# A nanobody interface with translation initiation factor IF-1

## The covered surface

The nanobody covered a patch of strands and adjoining loops on translation initiation factor IF-1 from Verrucomicrobiota, a surface that mixed exposed hydrophobic side chains with charged groups. Every structure and binding outcome described here was computed, and none was measured.

Target sequence: MSRPGHIEEDGIVCEVRSECVCVVQLANGHKLWAGISRRDAGKQRLAVGDRVRVEISVYDVSRGRIVMPVRRETSDDI

Starting nanobody: QVQLQQSGGGLVQAGGSLRLSCAASGRTSSILLVGWFRQAPGKEREFVGGILWGSGSKTYADSVRGRFTISRDDAKATVYLQMNSLKPEDTAVYYCATVLIGPTSSYRPIGYIWGQGTQVTVSS

The two are predicted to dock like this:
């Protein structure tokens, strides 16, 4: 269960803007900016097509935080 | 392009229950999220709970977790807030609000579209 005022949702990385920022698209078509800490970015680089889980604030649905670990685009068994 | 009509509310004794309704009309296929908020006199509006429309994922404020339940009826485009074990501190005007999936490429939120509000009063 997510933190109060936050919802976790699956999405796909559709753009990489920097090592710490990408655009994630949800199944319903909604796009949002998603961030990862510089520490986590050093551990695992984001790539277009990666399946990620994002934590989205109900107060600002244009932004979210990527929940680690990030899975590769073609595998559910990592 | 979406309108929200609230119903329910009223006066109830502590320990009682109420169900609030929030009926959406218009382009309801564009709904991303429906949230419930409340505002007590002299206080800022606070989040109560919300539901992501597509997946049905829900979240609640800690103050209502376990007592309040959000549900929806897709055919009626209606969201419900079931409030159980009500306390005097739950007294507030309750608002439903929605965020739409916009056609814009902007990453800024469109902002909430708000219902008219309904008074809930819990007497001790």
């Amino acid at each position: 269960m997510s933190r109060p005022g936050h919802i976790e949702e699956d999405g796909i990385v559709c753009e990489v803007r920097s090592e710490c920022v990408c655009v994630v698209q949800l199944a319903n078509g909604h796009k949002l900016w998603a961030g990862i800490s510089r520490r986590d970015a050093g551990k695992q680089r984001l790539a277009v097509g990666d399946r990620v889980r994002v934590e989205i604030s109900v107060y600002d649905v244009s932004r979210g935080r990527i929940v680690m670990p990030v899975r590769r685009e073609t595998s559910d068994d990592i | 392009q979406v309108q929200l009509q609230q119903s329910g509310g009223g006066l109830v004794q502590a320990g009682g229950s109420l169900r609030l309704s929030c009926a959406a009309s218009g382009r309801t296929s564009s709904i991303l999220l429906v949230g419930w908020f409340r505002q007590a006199p002299g206080k800022e509006r606070e989040f109560v709970g919300g539901i992501l429309w597509g997946s049905g994922s829900k979240t609640y404020a800690d103050s209502v977790r376990g007592r309040f339940t959000i549900s929806r009826d897709d055919a009626k485009a209606t969201v419900y807030l079931q409030m159980n074990s009500l306390k005097p501190e739950d007294t507030a005007v309750y608002y439903c609000a929605t965020v739409l999936i916009g056609p814009t490429s902007s990453y800024r939120p469109i902002g909430y579209i708000w219902g008219q509000g309904t008074q809930v009063t819990v007497s001790s």

Residues are numbered sequentially along each chain, without an antibody numbering scheme. Initially, the binder's CDR1 and framework residues Phe37 and Phe47 met the target loop carrying Val58, Tyr59 and Val61. CDR2 lay along the target's Ile7 and Glu9, while CDR3 reached its Val23, Asn28, Trp33 and Val58. A script chose the swaps, applying each set to the best design so far.

## CDR1, CDR2 and their neighbours

Trial 1 combined L33V/L52Y/S57G/Y107R, and the modelled interface deteriorated. The binder's Leu33 had packed against target Val58, Leu52 against Ile7 and Glu9, and Tyr107 against Val23 and Trp33, while Ser57 had hydrogen-bonded to Glu9. The variant could not be placed reliably, and with all three CDRs altered, no single swap could be blamed.

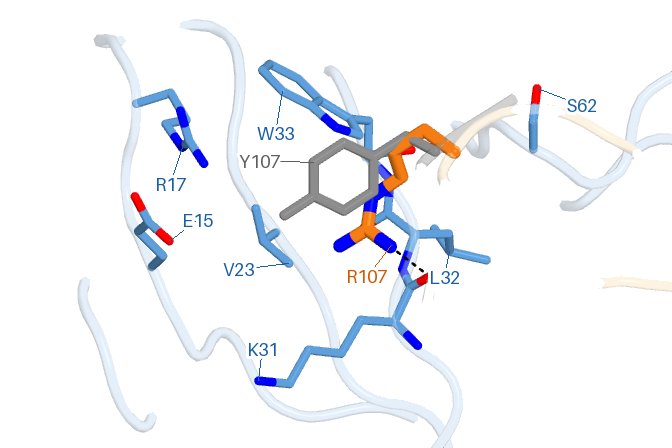
Y107R near target Val23, Lys31 and Trp33, with the old side chain gray, the new one orange and target residues blue. Each close-up shows one of several predicted models, with close polar atoms joined by dashes; the text follows the consensus of the predictions, so the two can differ.

L32S/L33V, in trial 2, brought a predicted loss. These CDR1 leucines had rested on the target, Leu32 on His30 and Val61, and Leu33 on Val58. Serine is small and polar and valine is shorter than leucine, so reduced hydrophobic coverage may explain why no dependable pose emerged.

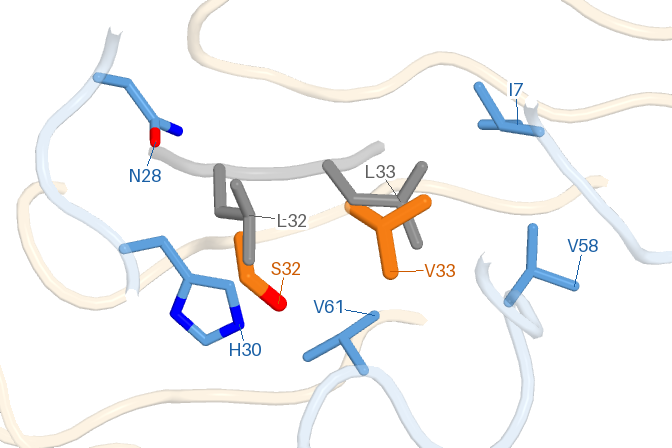
L32S and L33V with target His30, Val58 and Val61.

In trial 3, S55I left the modelled interaction essentially unchanged. This CDR2 position traded its hydrogen bond to target Glu9 for packing against Glu9, Ala27 and Asn28. Target Asn28 also gained a backbone hydrogen bond involving binder Trp53 but lost contact with binder Ile101. The changes apparently balanced, and the starting design was retained.

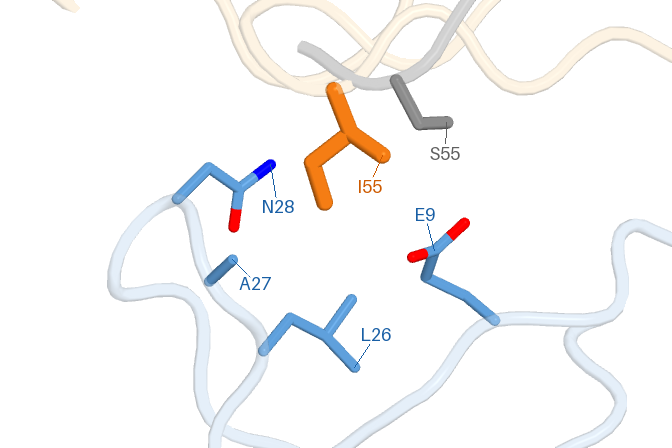
S55I beside target Glu9, Ala27 and Asn28.

## CDR3 and the target's Val58 loop

The predicted effect of Y107H/Y112F in trial 4 was neutral. In CDR3, His107 kept the packing on target Trp33 and added a hydrogen bond to it, but no longer reached Val23. Phe112, lacking tyrosine's hydroxyl, gave up the hydrogen bond to the target's Val58 backbone and packed on Tyr59 instead of Val58. Neither tyrosine appeared indispensable.

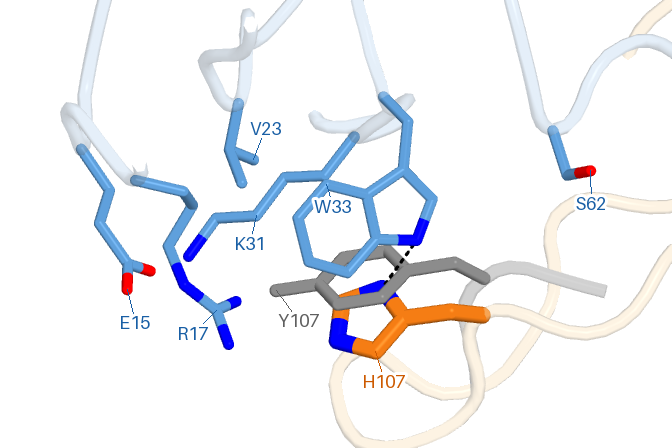
Y107H near target Val23 and Trp33.

Trial 5 introduced G102N/R108E with no appreciable predicted change. CDR3 position 102 had no persistent target contact before or after, and Arg108 had only grazed target Ser62, which Glu108 did not steadily touch. Even a charge reversal was tolerated, probably because it lay at the interface's margin.

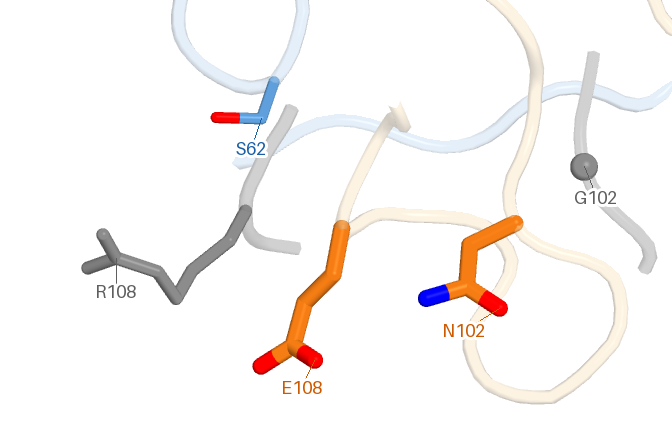
G102N and R108E with target Ser62.

With L33F/Y112F in trial 6, the modelled interaction got weaker. Both original binder residues had contacted target Val58, and the variant had no credible pose. Because Y112F had been tolerated in trial 4, suspicion fell on Phe33, whose rigid ring may have fitted poorly in leucine's place.

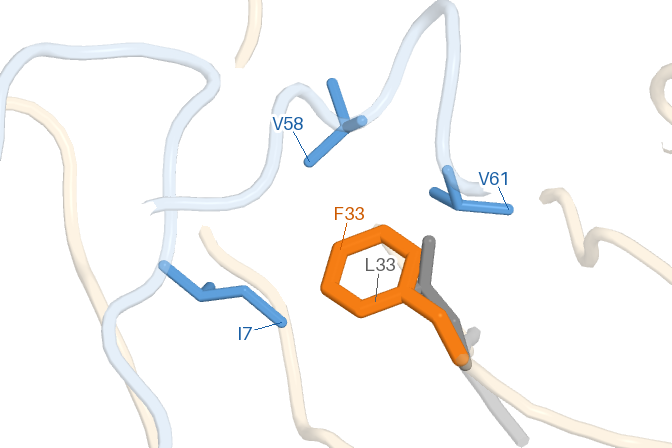
L33F near target Ile7, Val58 and Val61.

Trial 7 made L33A alone, and the predicted effect was negative. Alanine removed most of the side chain that had packed on target Val58, and the binder's placement became uncertain. This isolated position 33 as sensitive, although leucine could have mattered through direct contact, support of the binder's own loops, or both.

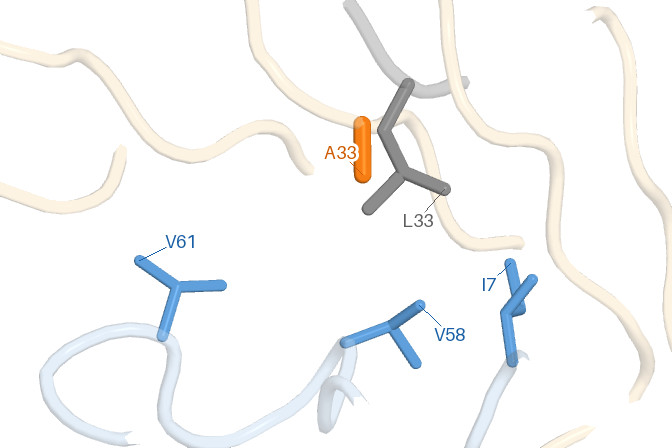
L33A with target Ile7, Val58 and Val61.

Y107E, in trial 8, made little difference to the modelled interface. The binder's aromatic ring had lain against target Val23 and Trp33, whereas glutamate found no lasting partner. That packing evidently contributed little in this design.

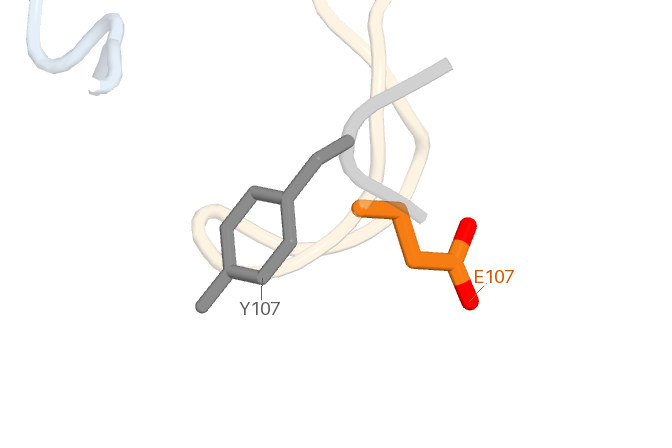
Y107E, with no target residue close enough to be drawn.

## Loop shape and the target's N-terminal strand

A predicted loss followed L32P/I51G in trial 9. Binder Leu32 had covered target His30 and Val61, while Ile51 in CDR2 had only brushed Ile7. Proline restricts the backbone and glycine loosens it while removing a side chain, so altered loop shape may have contributed to the lack of a reliable pose.

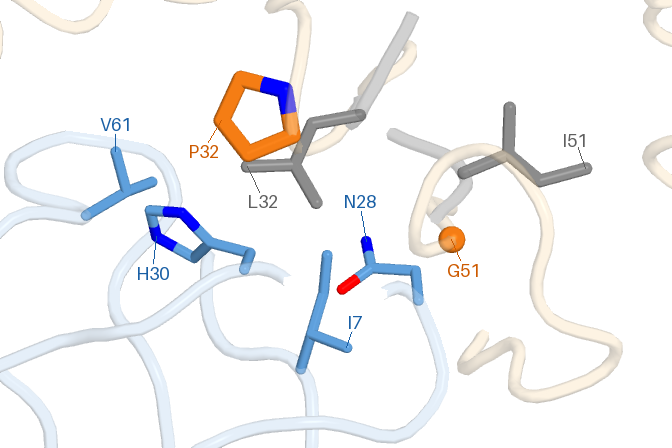
L32P and I51G near target Ile7, His30 and Val61.

Trial 10 combined L33E/S55N/S57T/P109H, and the modelled interface deteriorated sharply, leaving no trustworthy pose. Both binder serines had hydrogen-bonded to target Glu9, and CDR3 Pro109 had lightly touched Asp60 and Ser62. Asparagine and threonine can still donate hydrogen bonds, so the charge replacing Leu33 beside hydrophobic target Val58 was a plausible, though unisolated, cause.

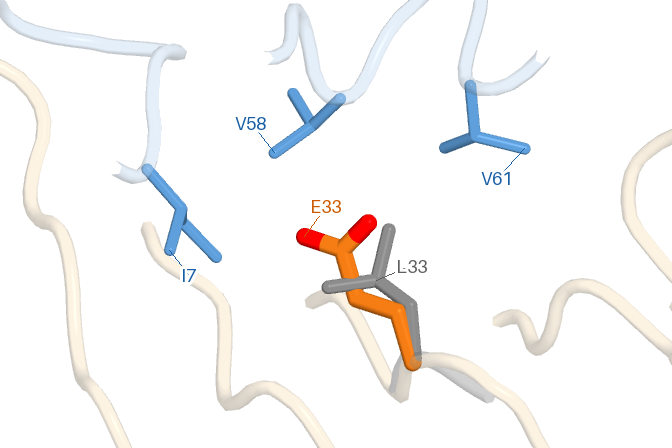
L33E with target Ile7, Val58 and Val61.

The modelled interaction also got weaker with L33A/T59S/Y107H/Y112S in trial 11. Binder Thr59 had hydrogen-bonded to the target backbone at Arg3, Gly5 and His6 and packed along Gly5 to Ile7. Serine kept its hydroxyl but lacked its methyl, and Ser112 removed a ring from target Val58. No pose was convincing, but L33A alone had already had that effect, leaving the other swaps unresolved.

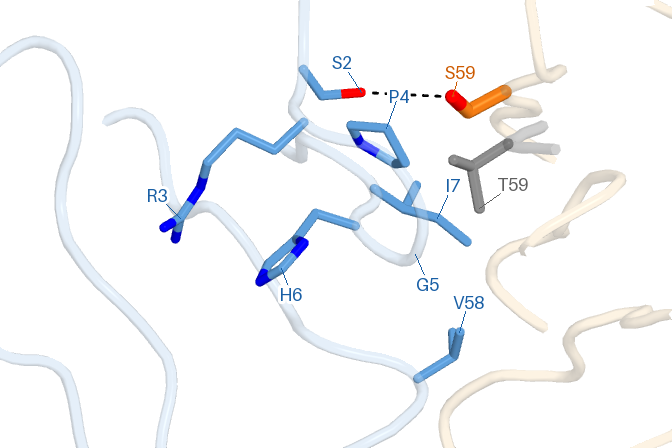
T59S alongside target Arg3, Gly5, His6 and Ile7.

For S57V/R108S in trial 12, the predicted effect was negative, and the binder could not be positioned with confidence. Valine could not reproduce Ser57's hydrogen bond to target Glu9. Since the peripheral Arg108 had tolerated replacement in trial 5, position 57 was the likelier cause. The starting design remained the best design so far.

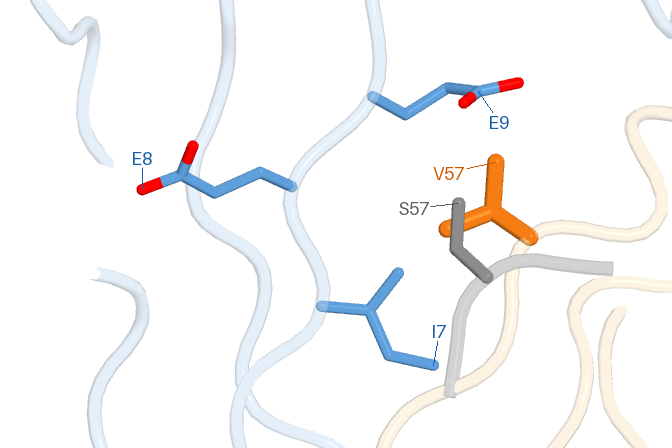
S57V beside target Ile7, Glu8 and Glu9.

## The target's His30–Trp33 strand and adjacent contacts

Trial 13 made S105P and produced a large predicted gain. Ser105 in CDR3 had lacked a steady contact, but proline packed against the target's Val23, Lys31, Leu32 and Trp33. Binder Ile101 now touched target His30, and Gly102 formed backbone hydrogen bonds with His30 and Lys31. The ring probably both supplied nonpolar surface and held CDR3 in a shape suited to this strand. This became the best design so far.

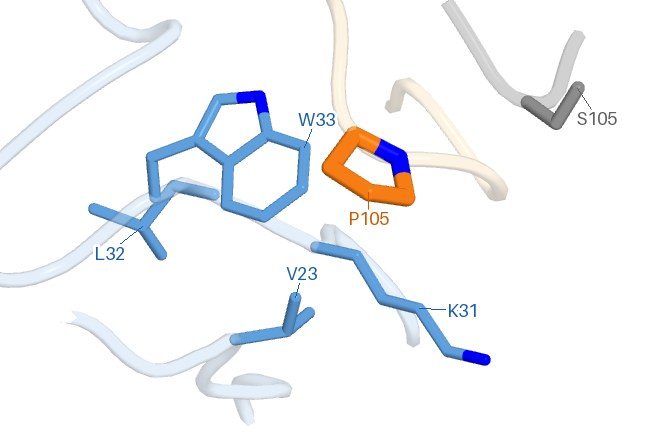
S105P with target Val23, Lys31, Leu32 and Trp33.

The modelled interface improved with L52F/V99M/G102E/S106Q in trial 14. Phe52 kept leucine's contacts with target Ile7 and Glu9 and also reached Ile56. In CDR3, Met99 still packed on target Val61, while Glu102 and Gln106 preserved the backbone hydrogen bonds to His30, Lys31 and Trp33. Binder Leu33 lost its packing on target Val58. The larger ring at 52 offered a possible explanation, but the credit belonged to the set, and all four swaps were carried forward.

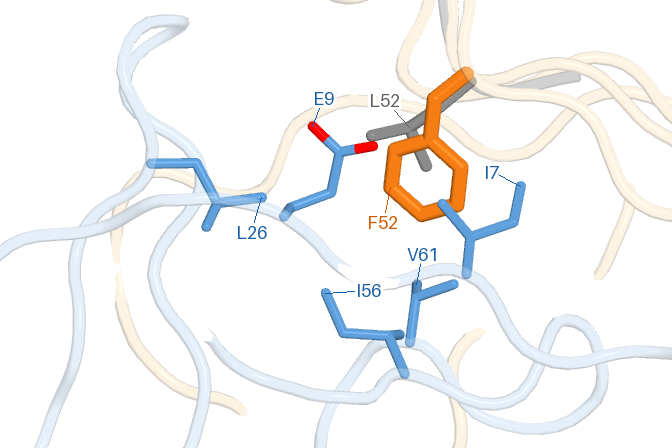
L52F among target Ile7, Glu9 and Ile56.

Trial 15, L33I/Y107F, gave a large predicted loss and no reliable pose. By then binder Leu33 only skimmed target Val61, while Tyr107 packed on Trp33 and made a backbone hydrogen bond with Arg63. Phenylalanine could in principle preserve both, so the contacts did not explain the result. Isoleucine's branching near the backbone may have disturbed CDR1, consistent with the earlier sensitivity of position 33.

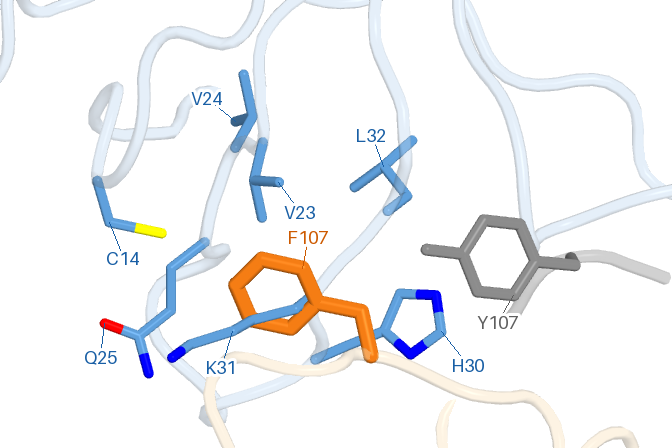
Y107F with target Val23, His30 and Lys31.

## CDR2 at the target's Ile7 and Glu9

With S57R/I110A in trial 16, the modelled interaction got stronger. Arg57 replaced serine's hydrogen bond to target Glu9 with a salt bridge, packed on Ile7 and hydrogen-bonded to the Glu8 backbone, although it approached the like-charged Arg53. In CDR3, Ala110 gave up isoleucine's packing on target Val61 and Ser62, while Glu102 gained packing on His30. Arginine's reach and charge probably suited this acidic strand, but the swaps were not separated. Both were kept.

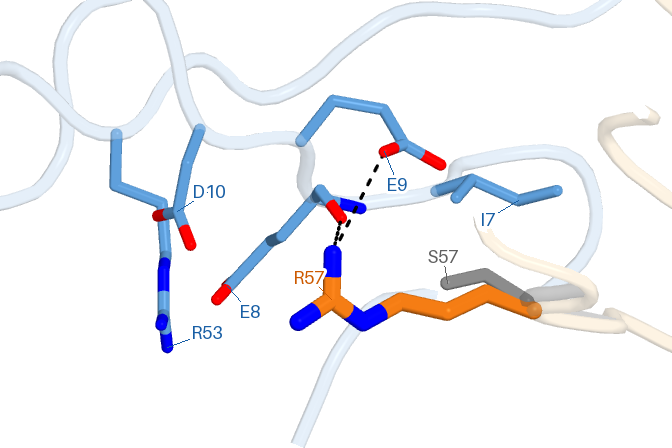
S57R near target Ile7, Glu8, Glu9 and Arg53.

In trial 17, F52V had a strongly negative predicted effect. Binder Phe52 had spanned target Ile7, Glu9 and Ile56, and with valine no dependable pose remained. Leucine had also supported a pose here, suggesting that valine, though hydrophobic, was too short to fill the space.

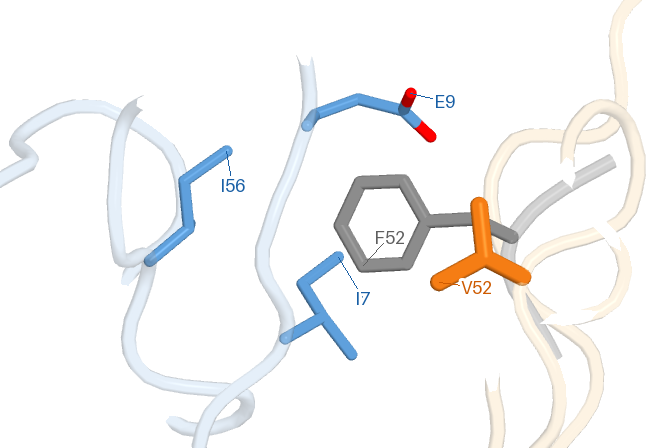
F52V with target Ile7, Glu9 and Ile56.

## What the target wants from a binder

The best design overall came from trial 16. It carried L52F/S57R/V99M/G102E/S105P/S106Q/I110A and showed a large predicted gain over the start.

Final nanobody: QVQLQQSGGGLVQAGGSLRLSCAASGRTSSILLVGWFRQAPGKEREFVGGIFWGSGRKTYADSVRGRFTISRDDAKATVYLQMNSLKPEDTAVYYCATMLIEPTPQYRPAGYIWGQGTQVTVSS

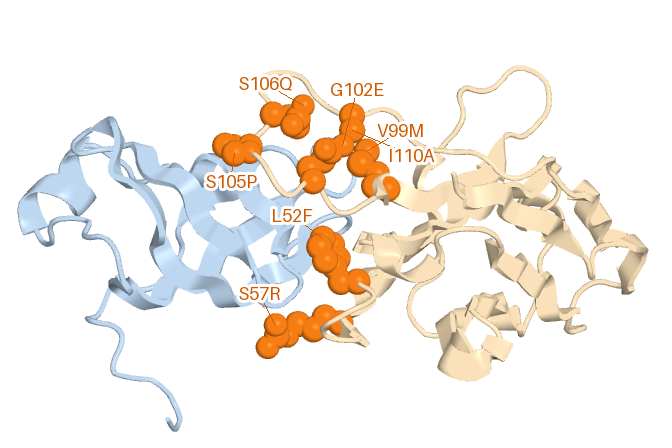
The final complex, with the target pale blue, the binder pale orange and side chains that differ from the start as orange spheres.

The predictions favored proline at binder position 105, against target Val23, Lys31 and Trp33, with neighbouring CDR3 residues making backbone hydrogen bonds along that strand. In CDR2, they favored a large hydrophobic residue at 52 over target Ile7 and Ile56, and a hydrogen-bond donor at 57 facing Glu9, with arginine in the best combination.

The final model also retained binder Leu32 against target His30 and Val61, Thr59 along the N-terminal backbone, and Phe37 and Phe47 on Tyr59, though none was tested alone. Positions 55, 107, 108 and 112 tolerated some changes in the starting design, without predicted benefit.

Above all, the predictions argued against shortening position 52 to valine or replacing binder Leu33. Every variant altered at 33 brought a predicted loss, even after its direct contact had faded, so its role may have extended to shaping the binder itself.